The nanobody covered a patch of a DUF3846 domain-containing protein where strands, helices and loops brought hydrophobic side chains together, with charged residues and exposed backbone alongside.

Target sequence: MAEIIKTDGTRQPVQPANGTDFKLEEMQAIVGGDIELVFLNDTEIMVVNEEGKVHGLKHNPTATRIFKENHPSLSDYIVGDVLVCKEEQIK

Starting nanobody: DVQLQASGGGSVQAGGSLRLSCVASQNVDEFDKFGWYRQVPGSQRERVALIFEDIISYAGSVEGRFTISRDNAKNSIYLQMNNLKPEDSAVYYCRADGDEDYWGQGTQVTVSS

Folding the sequences together gives this model.
Amino acid sequence: MAEIIKTDGTRQPVQPANGTDFKLEEMQAIVGGDIELVFLNDTEIMVVNEEGKVHGLKHNPTATRIFKENHPSLSDYIVGDVLVCKEEQIK
Amino acid sequence: DVQLQASGGGSVQAGGSLRLSCVASQNVDEFDKFGWYRQVPGSQRERVALIFEDIISYAGSVEGRFTISRDNAKNSIYLQMNNLKPEDSAVYYCRADGDEDYWGQGTQVTVSS
Repeated sequence: MAEIIKTDGTRQPVQPANGTDFKLEEMQAIVGGDIELVFLNDTEIMVVNEEGKVHGLKHNPTATRIFKENHPSLSDYIVGDVLVCKEEQIK
Repeated sequence: DVQLQASGGGSVQAGGSLRLSCVASQNVDEFDKFGWYRQVPGSQRERVALIFEDIISYAGSVEGRFTISRDNAKNSIYLQMNNLKPEDSAVYYCRADGDEDYWGQGTQVTVSS
């Protein structure tokens, strides 16, 4: 199931507008700009704002925890609202 | 039907380089998403690199060492693999995803110490 994870910790279930896959513009609207794709595991990705830190977006503690659970050796963190979905849901 | 033919694998010593090629039977700019995946027998398939529109993403284990690219004139997608390590040994599969999902038959990469 796809969900938007907001900086306030809210997790909002979301479906692609066409019912099957998210379009680039949908993902850009969710994160508020150009996107970057972060692999979480074999099937899931996190869609994040490519320049979120440059634009001063707020830290996303929930998204950062999920990121670190899947990348425990990395010291990075996530900012802004993000989309978590399966790779098969982006086209 | 779309057919993908992967090639360029082989044996190389650690620190070496290989360039994988994937030739599609259709124009590659007709697809939204391309990727390279790898699998060691007995393990799940791992995403290595992905092109989605103009966005390129890599697995953390290969970032900085591998480069995915495409050449529309040659109807091809490439994976340049530099500074290869023994843990990169696997069968590498290319994938093209549009209305339907297509996979190449794979090419073996073997990296020895």

The structures and outcomes described here were all predicted, and none was measured. Residues are numbered sequentially along each chain, without an antibody numbering scheme. Every mutation was in the nanobody, and each mutant was built from and compared with the best design so far.

## Mutant 1

L50→R and S57→R altered CDR2, and R95→L altered CDR3. L50 and S57 had rested on target F39, with S57 also touching L37 and hydrogen-bonding to its backbone, while R95 formed a salt bridge with target E87.

The mutant was predicted to bind worse and had no reliable placement. Putting charges on a hydrophobic patch or removing the salt bridge could each have contributed.

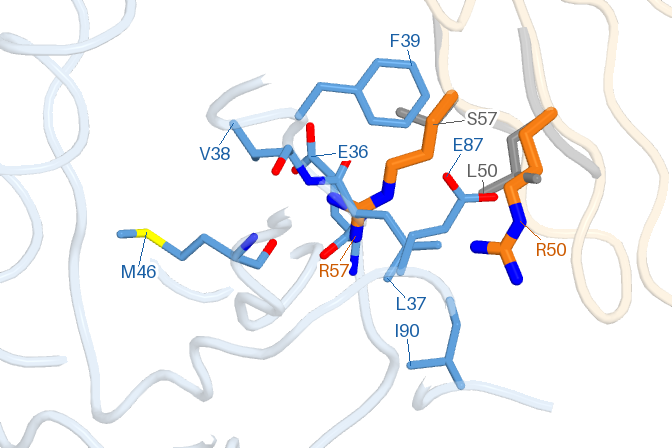
L50→R and S57→R overlaid on the earlier pose near target L37, F39 and E87, with old side chains gray, new ones orange and target residues blue. Dashes in these pictures mark polar contacts in a single prediction; only those that persist from model to model count as bonds in the text.

## Mutant 2

K33→L in CDR1 accompanied L50→Y. K33 had paired with target E87 and hydrogen-bonded to the backbone of E87 and I90; L50 lay against target F39.

The calculation disfavored the pair and left its position uncertain. Leucine cannot supply lysine's polar bonds, and tyrosine may have been too bulky.

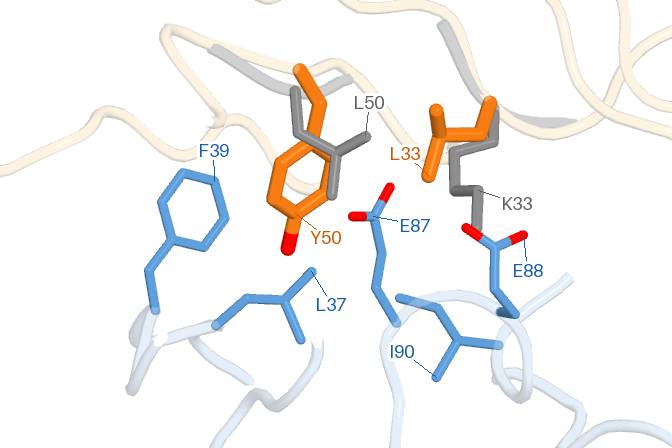
K33→L and L50→Y overlaid on the earlier pose near target F39, E87 and I90.

## Mutant 3

A59→L enlarged a CDR2 residue that only grazed target F39.

The mutation was predicted to be damaging. No dependable complex emerged, and alanine's marginal contact did not explain why.

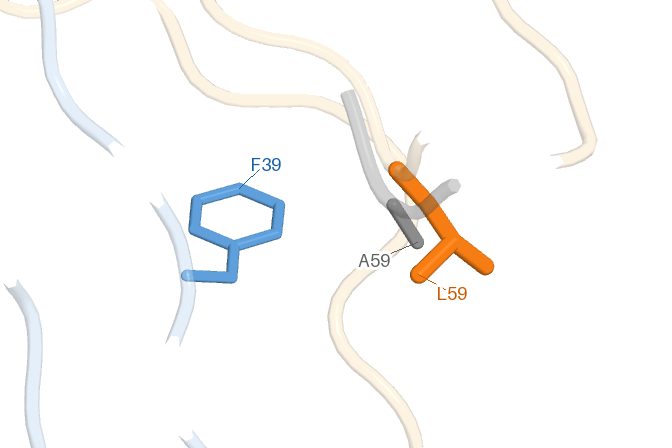
A59→L beside target F39.

## Mutant 4

F52→M replaced the CDR2 ring that nestled among target M27, L37, I90 and K91.

Predicted binding worsened, with no well-defined pose. Flexible methionine probably filled this site less well than a flat, rigid ring.

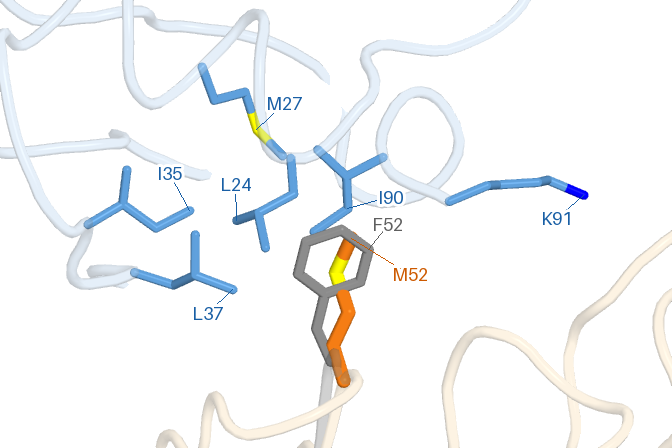
F52→M overlaid on the earlier pose among target M27, L37, I90 and K91.

## Mutant 5

S57→L came with G98→F in CDR3. S57 had contacted target L37 and F39, and the backbone of G98 hydrogen-bonded to target K91.

This combination was disfavored and could not be placed with confidence. Losing serine's hydroxyl or glycine's backbone freedom might have been responsible.

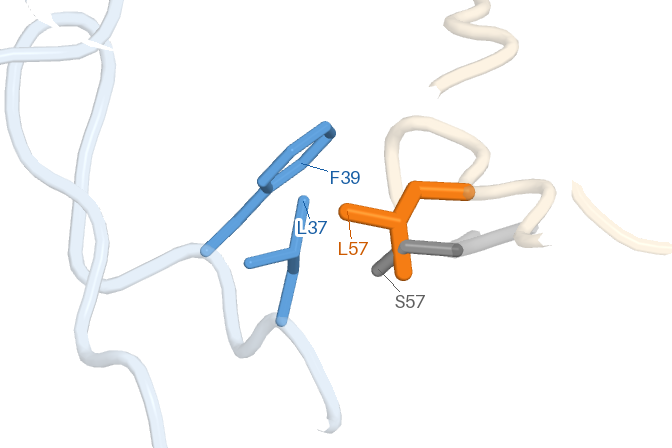
S57→L beside target L37 and F39.

## Mutant 6

S57→W exchanged the small polar residue on target L37 and F39 for a large aromatic one.

The modelled interface improved, and the mutation was kept. W57 lay against target F39, and this aromatic contact apparently outweighed several losses. Position 57 no longer engaged target L37, and hydrogen bonds disappeared from nanobody framework residues: Y37 to target E87, and R47 to the backbone of target N41 and E44.

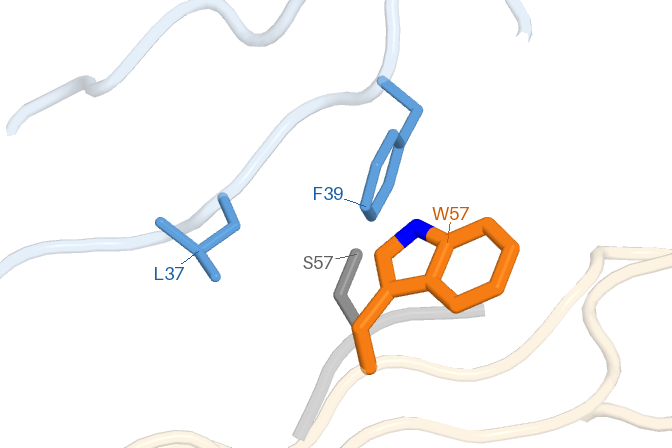
S57→W beside target L37 and F39.

## Mutant 7

F52→Y and W57→A were combined with D97→V in CDR3. F52 had touched target M27, I90 and K91, W57 had covered F39, and D97 had formed a salt bridge with K91.

The set was predicted to be tolerated, with about the same result, and was not kept. Y52 added contact with target L37 and a hydrogen bond to the K91 backbone, A57 touched L37 and F39, and the lost framework bonds returned. Against this, V97 made no lasting contact, and nanobody R47, E53 and G98 lost their links to target D42, L24 and K91, respectively. Gains and losses may have cancelled.

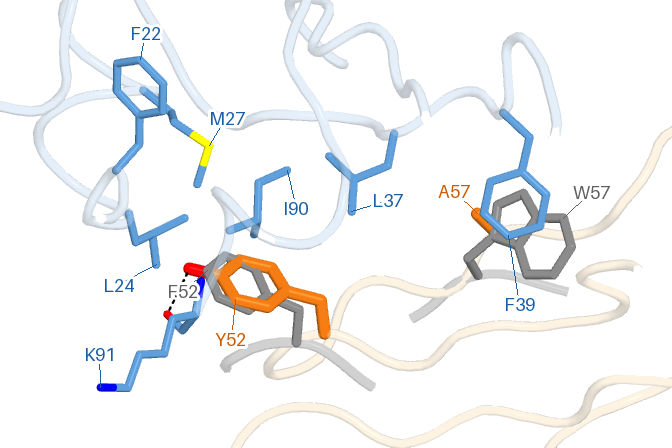
F52→Y and W57→A near target M27, L37, F39, I90 and K91.

## Mutant 8

F34→L changed a CDR1 residue with no stable target contact, while F52→Y added a hydroxyl to the ring against target M27, I90 and K91.

The mutant was predicted to bind better, and both mutations were carried forward. Y52 hydrogen-bonded to the backbone of target L24 and also reached L37, while nanobody D32 settled against target K91. L34 stayed out of contact, making tyrosine the likelier contributor, though the pair did not isolate it.

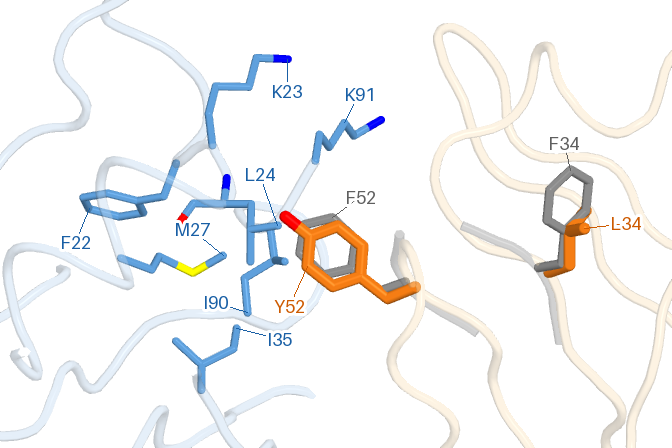
F52→Y and F34→L with target L24, M27, I90 and K91.

## Mutant 9

W57→A, now alone, removed the large ring from target F39.

The calculation favored it, giving a new best design so far. A57 touched target L37 and F39, and the hydrogen bonds of nanobody Y37 and R47 were restored. Tryptophan had outdone serine, so size alone was no explanation. Alanine perhaps offered a nonpolar contact while leaving the framework room to approach.

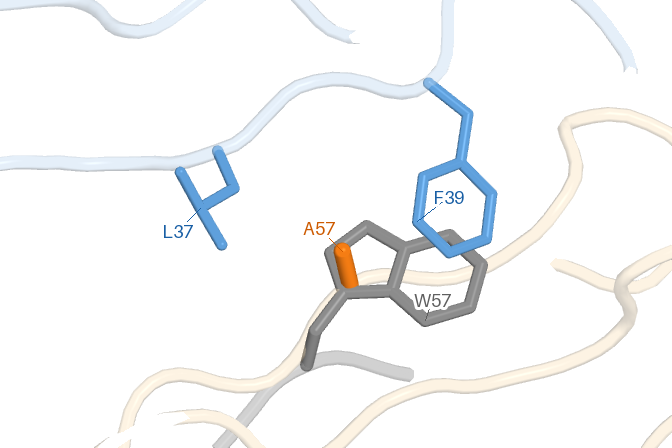
W57→A beside target L37 and F39.

## Mutant 10

D32→Y altered a CDR1 residue lying against target K91, and Y58→N a CDR2 residue that brushed target F39.

The modelled interface deteriorated. Y32 kept the contact with target K91 and added a hydrogen bond, but nanobody G98 lost its own bond to that lysine. N58 remained peripheral. Removing a negative charge beside K91 may have hurt, though neither mutation was tested alone.

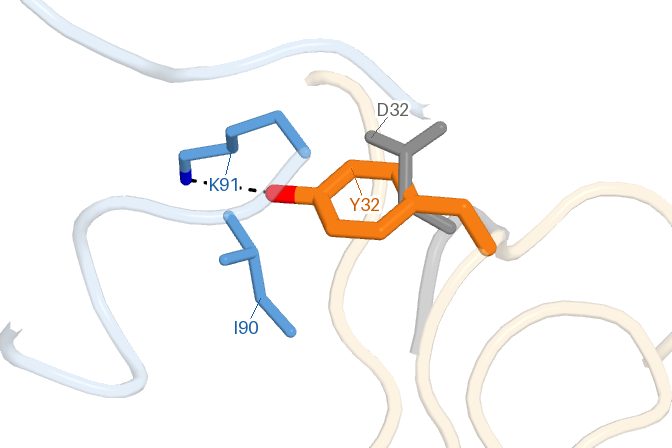
D32→Y near target I90 and K91.

## Mutant 11

D97→V removed the carboxylate that paired with target K91.

The result was a design predicted to bind worse. V97 scarcely reached the lysine, and nanobody Y52 and E53 lost their hydrogen bond and contact, respectively, with target L24. In this setting the salt bridge may have helped to seat the nanobody.

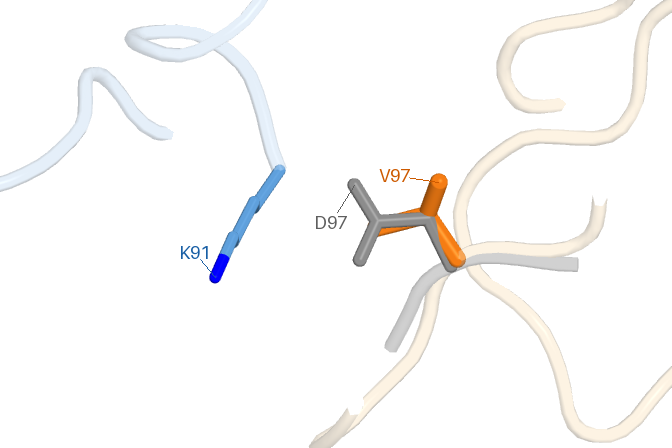
D97→V beside target K91.

## Mutant 12

D101→T changed a CDR3 residue that had no persistent contact with the target.

The mutation was predicted to be damaging. T101 also stayed clear, yet nanobody R95 lost its salt bridge to target E87, and D97 and G98 lost their bonds to target K91. D101 probably supported the loop's shape.

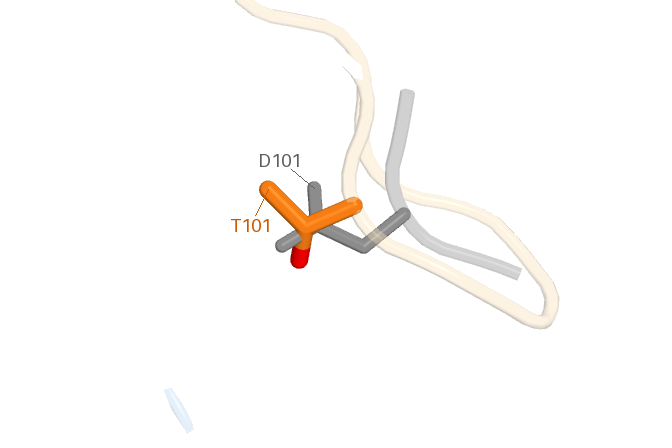
D101→T, with no target residue close enough to draw.

## Mutant 13

A57→I, A59→R and D97→Q were made together. A57 had sat on target L37 and F39, A59 at the edge of F39, and D97 in a salt bridge with K91.

Predicted binding was far worse, and no trustworthy pose was found. A branched side chain at 57, a new charge at 59 or the missing salt bridge could have been involved.

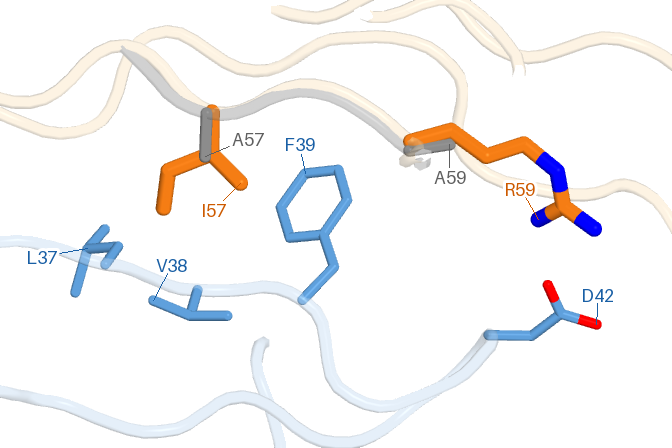
A57→I and A59→R overlaid on the earlier pose near target L37, F39 and D42.

## Mutant 14

I56→K in CDR2 joined A59→L and D97→V. I56 had made no regular target contact, A59 grazed target F39, and D97 paired with target K91.

The combination was predicted to be advantageous, and all three mutations were kept. K56 stayed away from the target, L59 and V97 only skimmed F39 and K91, and nanobody Y37 lost its bond to target E87. These contacts did not explain the gain. A59→L and D97→V had each been disfavored alone in earlier designs, so their effects seemed to depend on context.

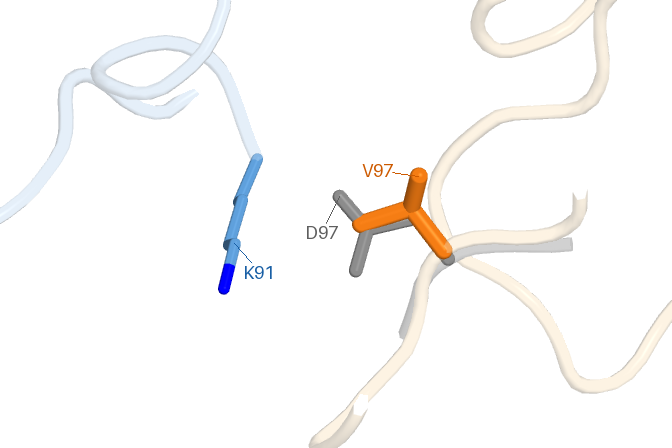
D97→V beside target K91.

## Mutant 15

Y52→F removed the hydroxyl from a residue that hydrogen-bonded to the backbone of target L24 and K91 and lay among M27, L37, I90 and K91.

The calculation disfavored this reversion. F52 retained the nonpolar contacts but lost the hydrogen bonds, which pointed to the hydroxyl as tyrosine's advantage.

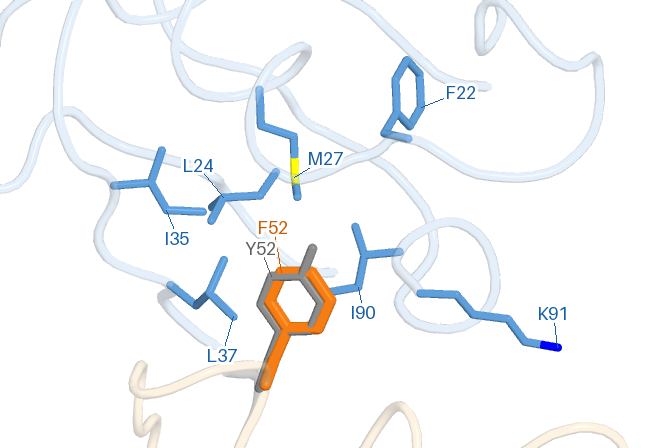
Y52→F among target L24, M27, L37, I90 and K91.

## Mutant 16

E100→D shortened a CDR3 side chain with no sustained target contact.

The modelled interface was essentially unchanged, and E100 was retained. D100 kept the charge and likewise stayed off the target, which probably made the exchange neutral.

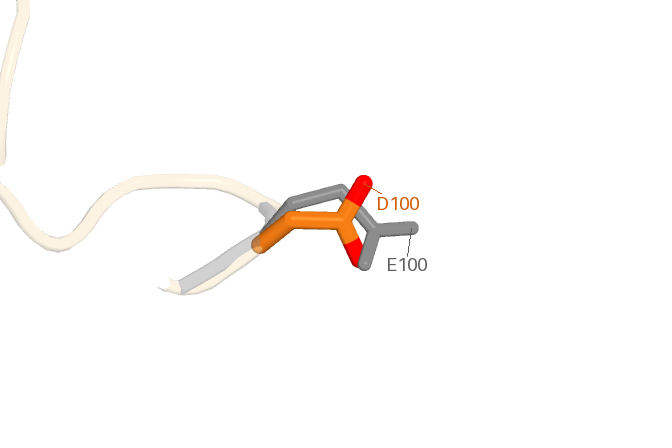
E100→D, with no target residue close enough to draw.

## What the target favored

The best design overall was mutant 14, carrying F34→L, F52→Y, I56→K, S57→A, A59→L and D97→V. It had a confidently modelled interface and was predicted to bind far better than the start.

Final nanobody: DVQLQASGGGSVQAGGSLRLSCVASQNVDEFDKLGWYRQVPGSQRERVALIYEDIKAYLGSVEGRFTISRDNAKNSIYLQMNNLKPEDSAVYYCRAVGDEDYWGQGTQVTVSS

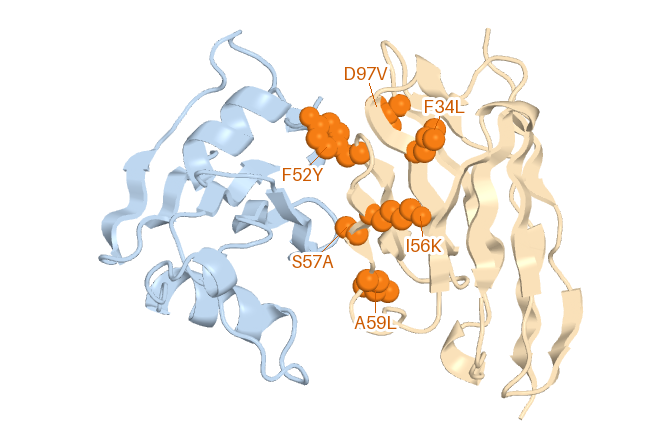
The final complex, with the target pale blue, the nanobody pale orange and side chains that differ from the start as orange spheres.

The predictions favored an aromatic ring at nanobody position 52, ideally tyrosine, whose hydroxyl could reach the backbone of target L24 and K91. Nonpolar L50, I55 and A57 covered target I35, L37 and F39, with alanine the preferred residue tried at 57. Positively charged nanobody K33, R47 and R95 surrounded target E87, and K33 and R47 also bonded to target backbone, although none was tested alone. The backbone of nanobody G98 held target K91, whereas the salt bridge from position 97 was dispensable in some combinations.

The calculations argued against methionine at 52 and against replacing the apparently supporting D101 with threonine. Combinations that put arginine beside target F39, or removed a positive charge next to target E87, were also disfavored.